Client: The target is a copper amine oxidase N-terminal domain-containing protein from Paenibacillaceae: MKLDSTSAAVDEQAYTLEVAPFTLEGRTMVPIRFIGEALGAKVDWNAEARRVTLTKDDIKIELVIDQKDAYVNGALHVLDSPAVIREGITLVPVRFVSESMKMKVFFDDGEIVITDAKEQTGK

The starting nanobody, numbered sequentially along its chain: EVQLVESGGGLVQAGGSLRLSCAASGFTISRYLMTWYRQAPGKEREWVAAIMADGFESYADSVKGRFTISRDNSKNTVYLQMNSLKPEDTAVYYCNVDSGYSGRSFEDYWGQGTQVTVSS

Predicted starting complex, target first:
């Protein structure tokens, strides 16, 4: 049985989510507040442009709410599921954002695990 | 019936502060994105700030660092704390509610607003 969980872990550190992750068109969606904290990325939300920008190191991701076109350092990527707003909260595809930031994502028994790609490569 | 009532405006000298309130009725703000706009005479309505249901904030560059949006769900009210006011901030201030779902919002619903006048 899959639980609607507000729990997540990044590099074995536990987090509590404001809104439980859900699946949209086969993609796991998480709040931008969580992903910013989890990845150590700066999140900028421009409500007028309906745009979310995540930056970490030299990586910049731009998403437009309800649009499948996303940009990673200016390069176009077409998503299966766009960023969306649900219940007044902006949610983004966790795998796309995390992997664009050089992290690996695992889905294990209804849990989302995000870890540093270097750790996975070394073991 | 959805209503948004802005208050707290007034005349203030440059460098001063004001706190605006937006009291909502006909819905609960707890699950909505709430937004402040302003309109100066002869100008188009301009976005100022927004706050998500979980408290994530967004600001226009012209007010970032000086204005703070907040919400109090127990009072069904949104606030705009305006510090270091400049004459350029003179405008009628409006709040608005947005469900955030694919553009389905109360975007056509505007109250009368509250006048903020900043003298030099």
């Amino acid at each position: 049985m899959k639980l609607d969980s507000t729990s997540a872990a990044v590099d074995e550190q536990a987090y509590t989510l404001e809104v439980a992750p859900f699946t949209l068109e086969g993609r796991t969606m998480v709040p931008i507040r969580f992903i910013g904290e989890a990845l150590g990325a700066k999140v900028d939300w421009n409500a007028e442009a309906r745009r979310v920008t995540l930056t970490k190191d030299d990586i910049k991701i731009e998403l437009v709410i309800d649009q499948k076109d996303a940009y990673v350092n200016g390069a176009l990527h077409v998503l299966d599921s766009p960023a969306v707003i649900r219940e007044g909260i902006t949610l983004v595809p966790v795998r796309f954002v995390s992997e664009s930031m050089k992290m690996k994502v695992f889905f294990d028994d209804g849990e989302i695990v995000i870890t540093d790609a270097k750790e996975q490569t070394g073991k | 019936e959805v209503q948004l009532v802005e208050s707290g405006g007034g005349l203030v000298q440059a460098g001063g502060s004001l706190r605006l309130s937006c009291a909502a009725s006909g819905f609960t703000i707890s699950r909505y994105l709430m937004t402040w706009y302003r309109q100066a005479p002869g100008k188009e309505r301009e976005w100022v700030a927004a706050i998500m249901a979980d408290g994530f904030e967004s600001y226009a560059d012209s007010v970032k660092g000086r204005f703070t949006i907040s919400r109090d769900n127990s009072k069904n009210t949104v606030y705009l704390q305006m510090n270091s006011l400049k004459p350029e901030d003179t405008a009628v201030y409006y709040c608005n509610v947005d469900s955030g779902y694919s553009g389905r919002s109360f975007e056509d619903y505007w109250g009368q607003g509250t006048q903020v006048t900043v003298s030099s």

Consultant: All structures and binding effects discussed here are computed, and none has been measured.

Client: The binder's Phe56, in CDR2, rests against target Ile32, Arg33, Val43 and Trp45. Is F56R harmful or helpful to the complex?

Consultant: Very harmful, the predictions say. No reliable binding arrangement emerges. Arginine probably suits this largely hydrophobic patch poorly, and it would bring a positive charge near the target's Arg33.

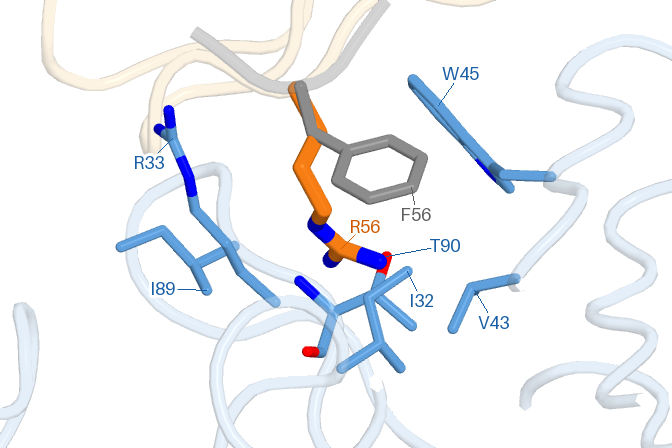
F56R overlaid on the earlier pose near Ile32, Arg33, Val43 and Trp45, with the old side chain gray, the new one orange and target residues blue. Dashes in these pictures mark polar contacts in a single prediction; a bond that most other predictions lack is treated as absent in the text.

Client: Tyr101, in the binder's CDR3, lies against target Arg86. Does Y101P weaken the interaction?

Consultant: Yes, it is predicted to weaken it severely, leaving no trustworthy pose. Proline removes the aromatic ring and restricts the backbone, perhaps forcing the loop into an unsuitable shape.

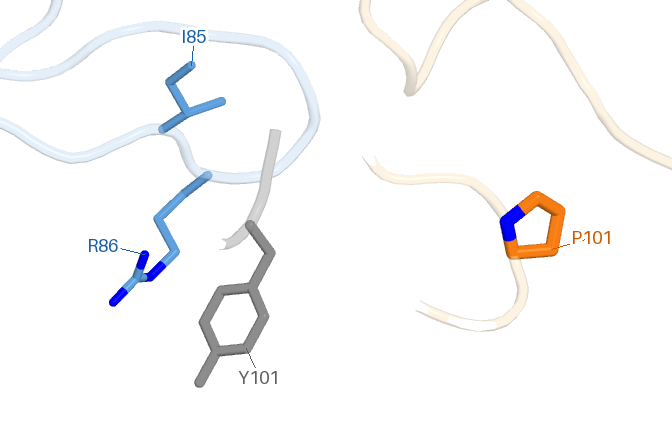
Y101P overlaid on the earlier pose near target Ile85 and Arg86.

Client: Leu33, in CDR1, contacts target Trp45. Does L33I disrupt the association?

Consultant: No, modelled association is promoted, and this candidate becomes the incumbent. Ile33 keeps Trp45 and also reaches the target's Ile85 and Gly88. Branching nearer the backbone seems to fit this nonpolar surface better.

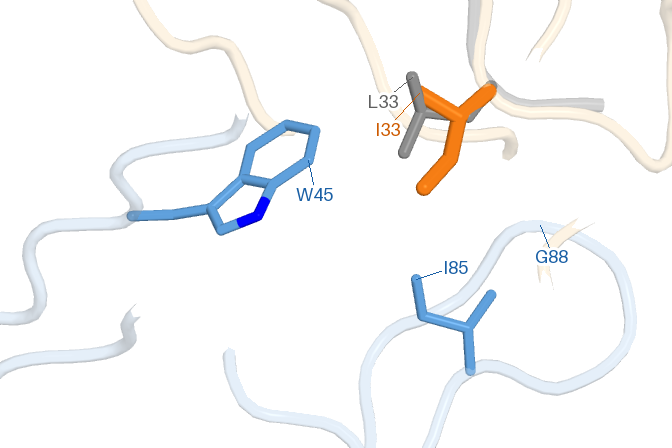
L33I with target Trp45, Ile85 and Gly88.

Client: The binder's Ala50, in CDR2, also sits against target Trp45. Is A50N harmful or helpful?

Consultant: Strongly harmful in the model, which cannot place the binder with confidence. A space that suits a methyl group may be too tight and nonpolar for an amide.

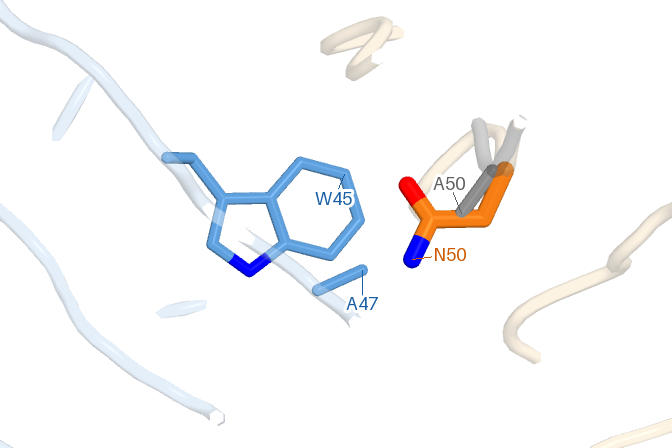
A50N overlaid on the earlier pose near target Trp45 and Ala47.

Client: Ser58, in CDR2, touches target Trp45 and hydrogen-bonds to the backbone of Trp45 and Ala47. Does S58H weaken the interaction?

Consultant: Yes, predicted binding falls sharply, with no dependable pose. A histidine ring is probably too bulky to reproduce the hydroxyl's bonds so close to the target's backbone.

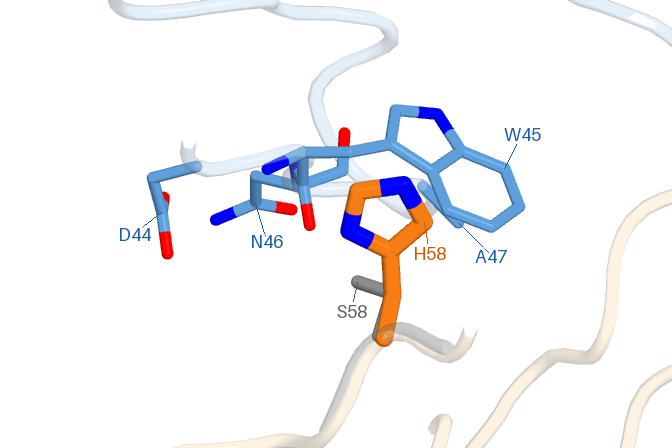
S58H overlaid on the earlier pose near target Trp45, Asn46 and Ala47.

Client: Met52, in CDR2, nestles against target Ile32, Trp45 and Thr90. Does M52N disrupt the association?

Consultant: No, computed association improves, making this the new incumbent. Asn52 retains only Trp45, but CDR3 gains contacts: Gly100 forms backbone hydrogen bonds with the target's Glu87 and Gly88, and Tyr101 meets Glu87. The shorter side chain may let the binder settle differently.

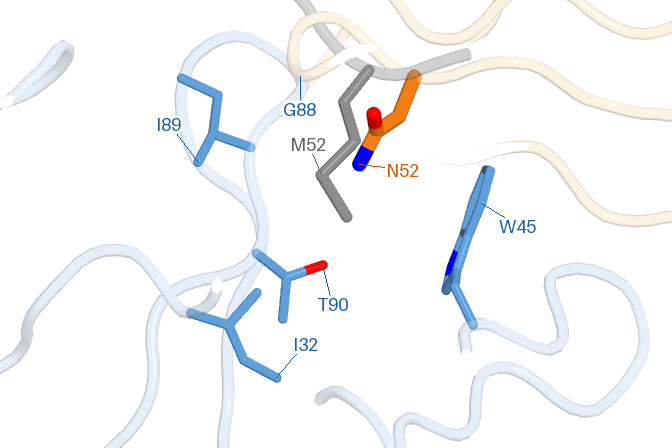
M52N with target Ile32, Trp45 and Thr90.

Client: So the binder's Tyr101 now lies against target Arg86 and Glu87. Is Y101G harmful or helpful?

Consultant: Harmful by prediction, so the tyrosine stays. Gly101 only grazes target Arg50. The binder's Gly100 loses both backbone bonds, and its Ser102 loses a hydrogen bond to target Asp66. The ring probably helps hold CDR3 in place in this pose.

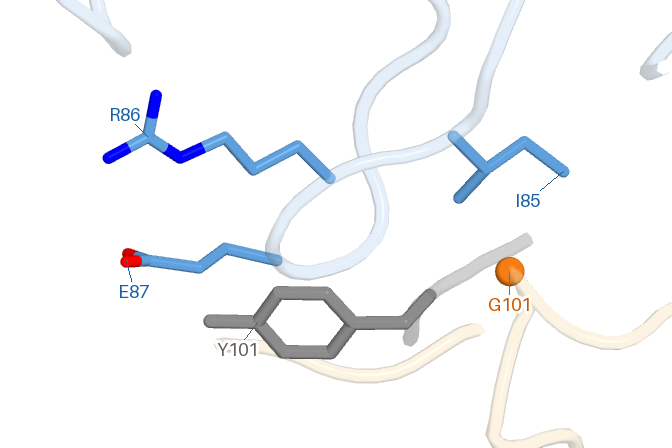
Y101G with target Ile85, Arg86 and Glu87.

Client: Glu57, in CDR2, just brushes target Trp45. Does E57P weaken the interaction?

Consultant: No, the modelled interaction tightens, and this candidate takes over as incumbent. Pro57 itself still hardly meets Trp45, but the binder's Asn52 now touches target Ile89 and hydrogen-bonds to both the side chain and backbone of Thr90. Some packing is lost, between binder Asp54 and target Arg33, and between binder Ser58 and target Asn46 and Ala47. Proline may stiffen CDR2 in a shape that positions Asn52 well.

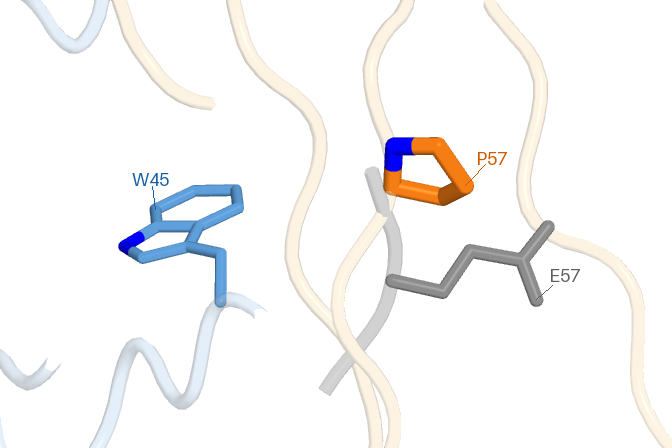
E57P with target Trp45.

Client: With Asn52 bonded to target Thr90 and resting on Trp45 and Ile89, does N52R disrupt the association?

Consultant: Yes, predicted association is badly disrupted, and no convincing pose remains. Arginine is probably too long for this site, and its charge would be costly to bury.

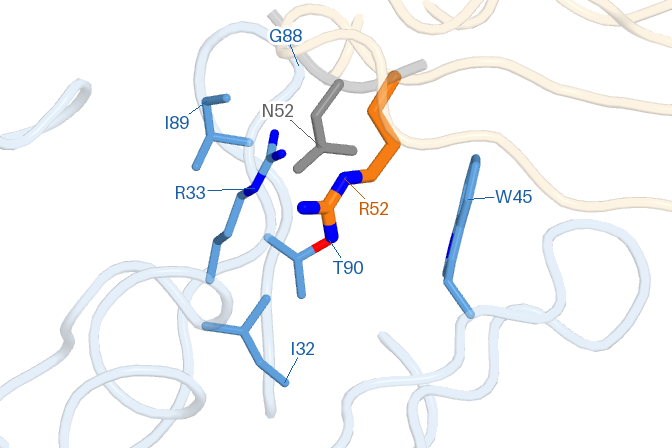
N52R overlaid on the earlier pose near target Trp45, Ile89 and Thr90.

Client: In the present incumbent, Tyr101 only skims target Arg50, Asp66 and Ile85. Is Y101G harmful or helpful here?

Consultant: Neither; it is computed to be roughly neutral, and the incumbent stands. Gly101 faintly touches Arg50. The tyrosine no longer rests on Arg86 and Glu87, which likely explains why the same mutation now costs so little.

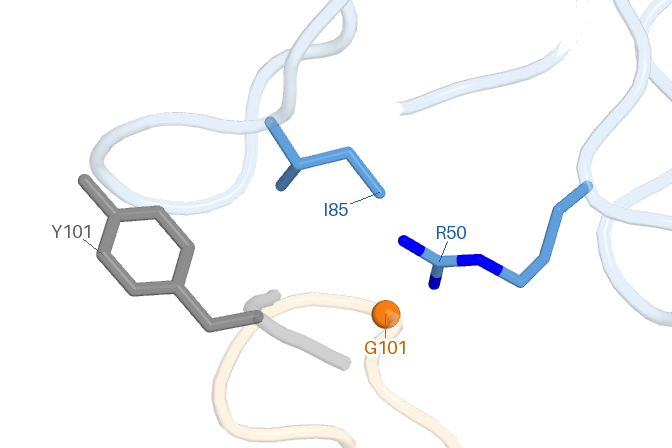
Y101G near target Arg50 and Ile85, with the old binder overlaid on the new pose.

Client: Glu107, in CDR3, has no lasting contact with the target. Does E107D weaken the interaction?

Consultant: No, the predicted interaction is essentially unaffected, and Glu107 stays. Aspartate keeps the charge and likewise makes no stable contact.

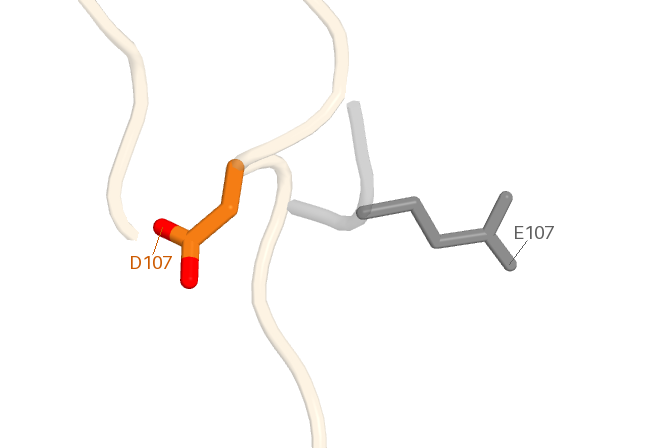
E107D, with no target residue close enough to draw.

Client: The binder's Ser58 still bonds to the backbone of target Trp45 and Ala47. Does S58N disrupt the association?

Consultant: Yes, severely in the model, which finds no credible pose. Asparagine can hydrogen-bond, as histidine can, but both are larger than serine, suggesting that size and geometry govern this position.

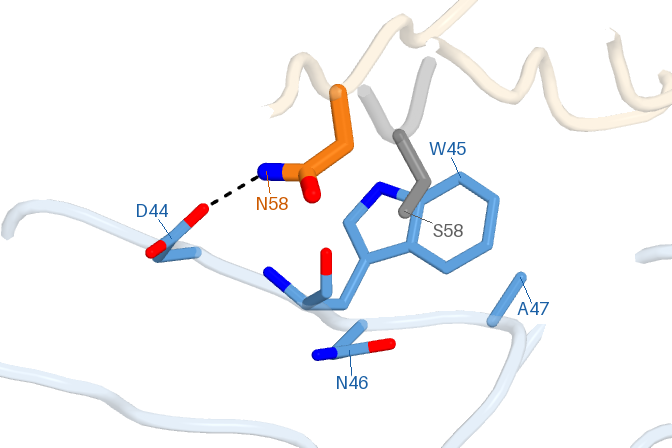
S58N with target Trp45, Asn46 and Ala47.

Client: Asp54, in CDR2, touches target Ile89, makes a backbone hydrogen bond with Arg33 and sits near the like-charged Glu18. Is D54N harmful or helpful?

Consultant: Predicted to be very harmful, with no well-defined complex. Removing the charge should ease repulsion from Glu18, so the contacts don't readily explain this. Attraction to Arg33 might matter more.

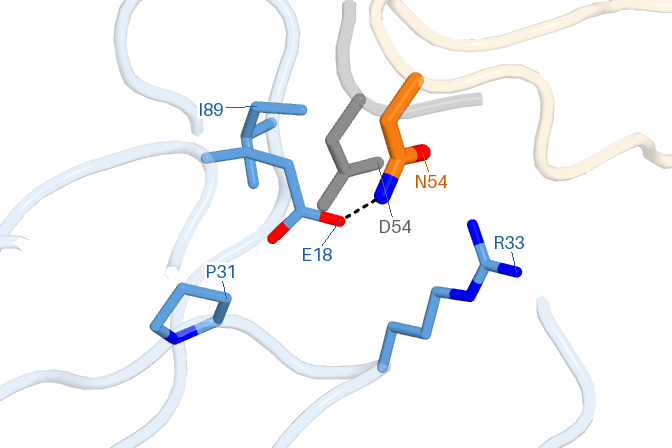
D54N with target Glu18, Arg33 and Ile89.

Client: Ser102, in CDR3, lightly touches target Arg50 and Asp66. Does S102Y weaken the interaction?

Consultant: No, computed binding hardly changes, so the serine is kept. Tyr102 only grazes Asp66, and its ring apparently finds no surface to rest on.

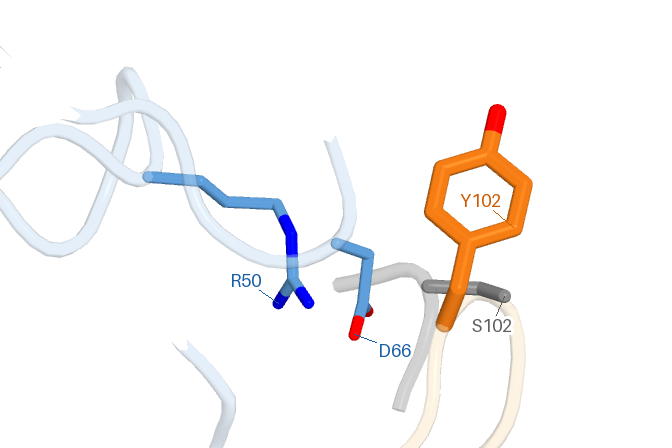
S102Y with target Arg50 and Asp66.

Client: Tyr32, in CDR1, makes a glancing contact with target Gly88. Does Y32I disrupt the association?

Consultant: No, modelled association is about the same, and the incumbent remains. Ile32 of the binder meets Gly88 just as lightly, so this side chain probably contributes little.

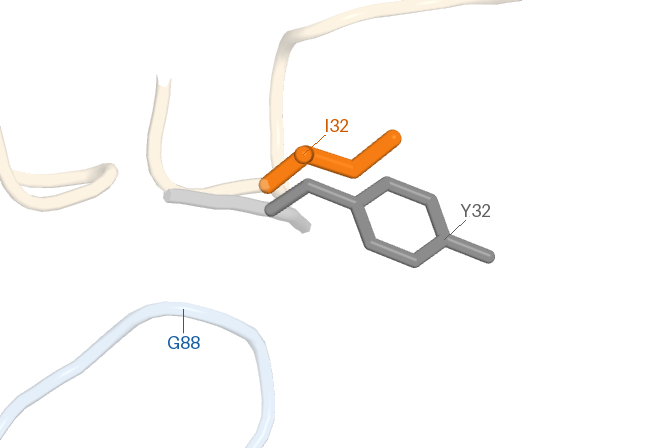
Y32I with target Gly88.

Client: Which design is best overall?

Consultant: The one carrying L33I, M52N and E57P. It is predicted to bind far better than the starting nanobody, with moderate confidence in its interface: EVQLVESGGGLVQAGGSLRLSCAASGFTISRYIMTWYRQAPGKEREWVAAINADGFPSYADSVKGRFTISRDNSKNTVYLQMNSLKPEDTAVYYCNVDSGYSGRSFEDYWGQGTQVTVSS

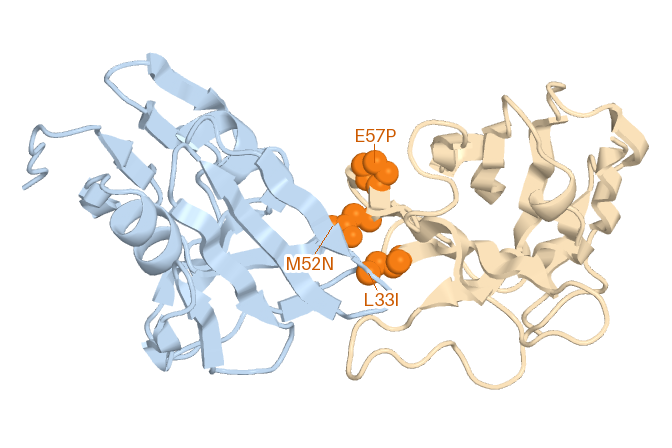
The final complex, with the target pale blue, the binder pale orange and the side chains that differ from the start as orange spheres.

Client: What does this target want from a binder?

Consultant: The predictions favor close packing around the target's Trp45, mostly from CDR2. On the binder, that means branched, hydrophobic Ile33, small Ala50 and aromatic Phe56, which also covers target Ile32, Arg33 and Val43. They favor compact polar residues for hydrogen bonding, with Ser58 against the backbone of target Trp45 and Ala47, and Asn52 against target Thr90, apparently helped by Pro57. Asp54 is best left charged.

Other modelled contacts, untested by mutation, look worth keeping. The binder's Arg31 and Ala53 make backbone bonds to target Gly88, while in the framework Trp47 rests on target Ala47 and Glu48, and Lys64 forms a salt bridge with target Asp44.

The predictions argue against arginine at binder positions 52 and 56, larger side chains at 50 and 58, asparagine at 54 and, at least in the starting design, proline at 101. In the final design, positions 32, 101, 102 and 107 tolerate the mutations tried but gain nothing from them.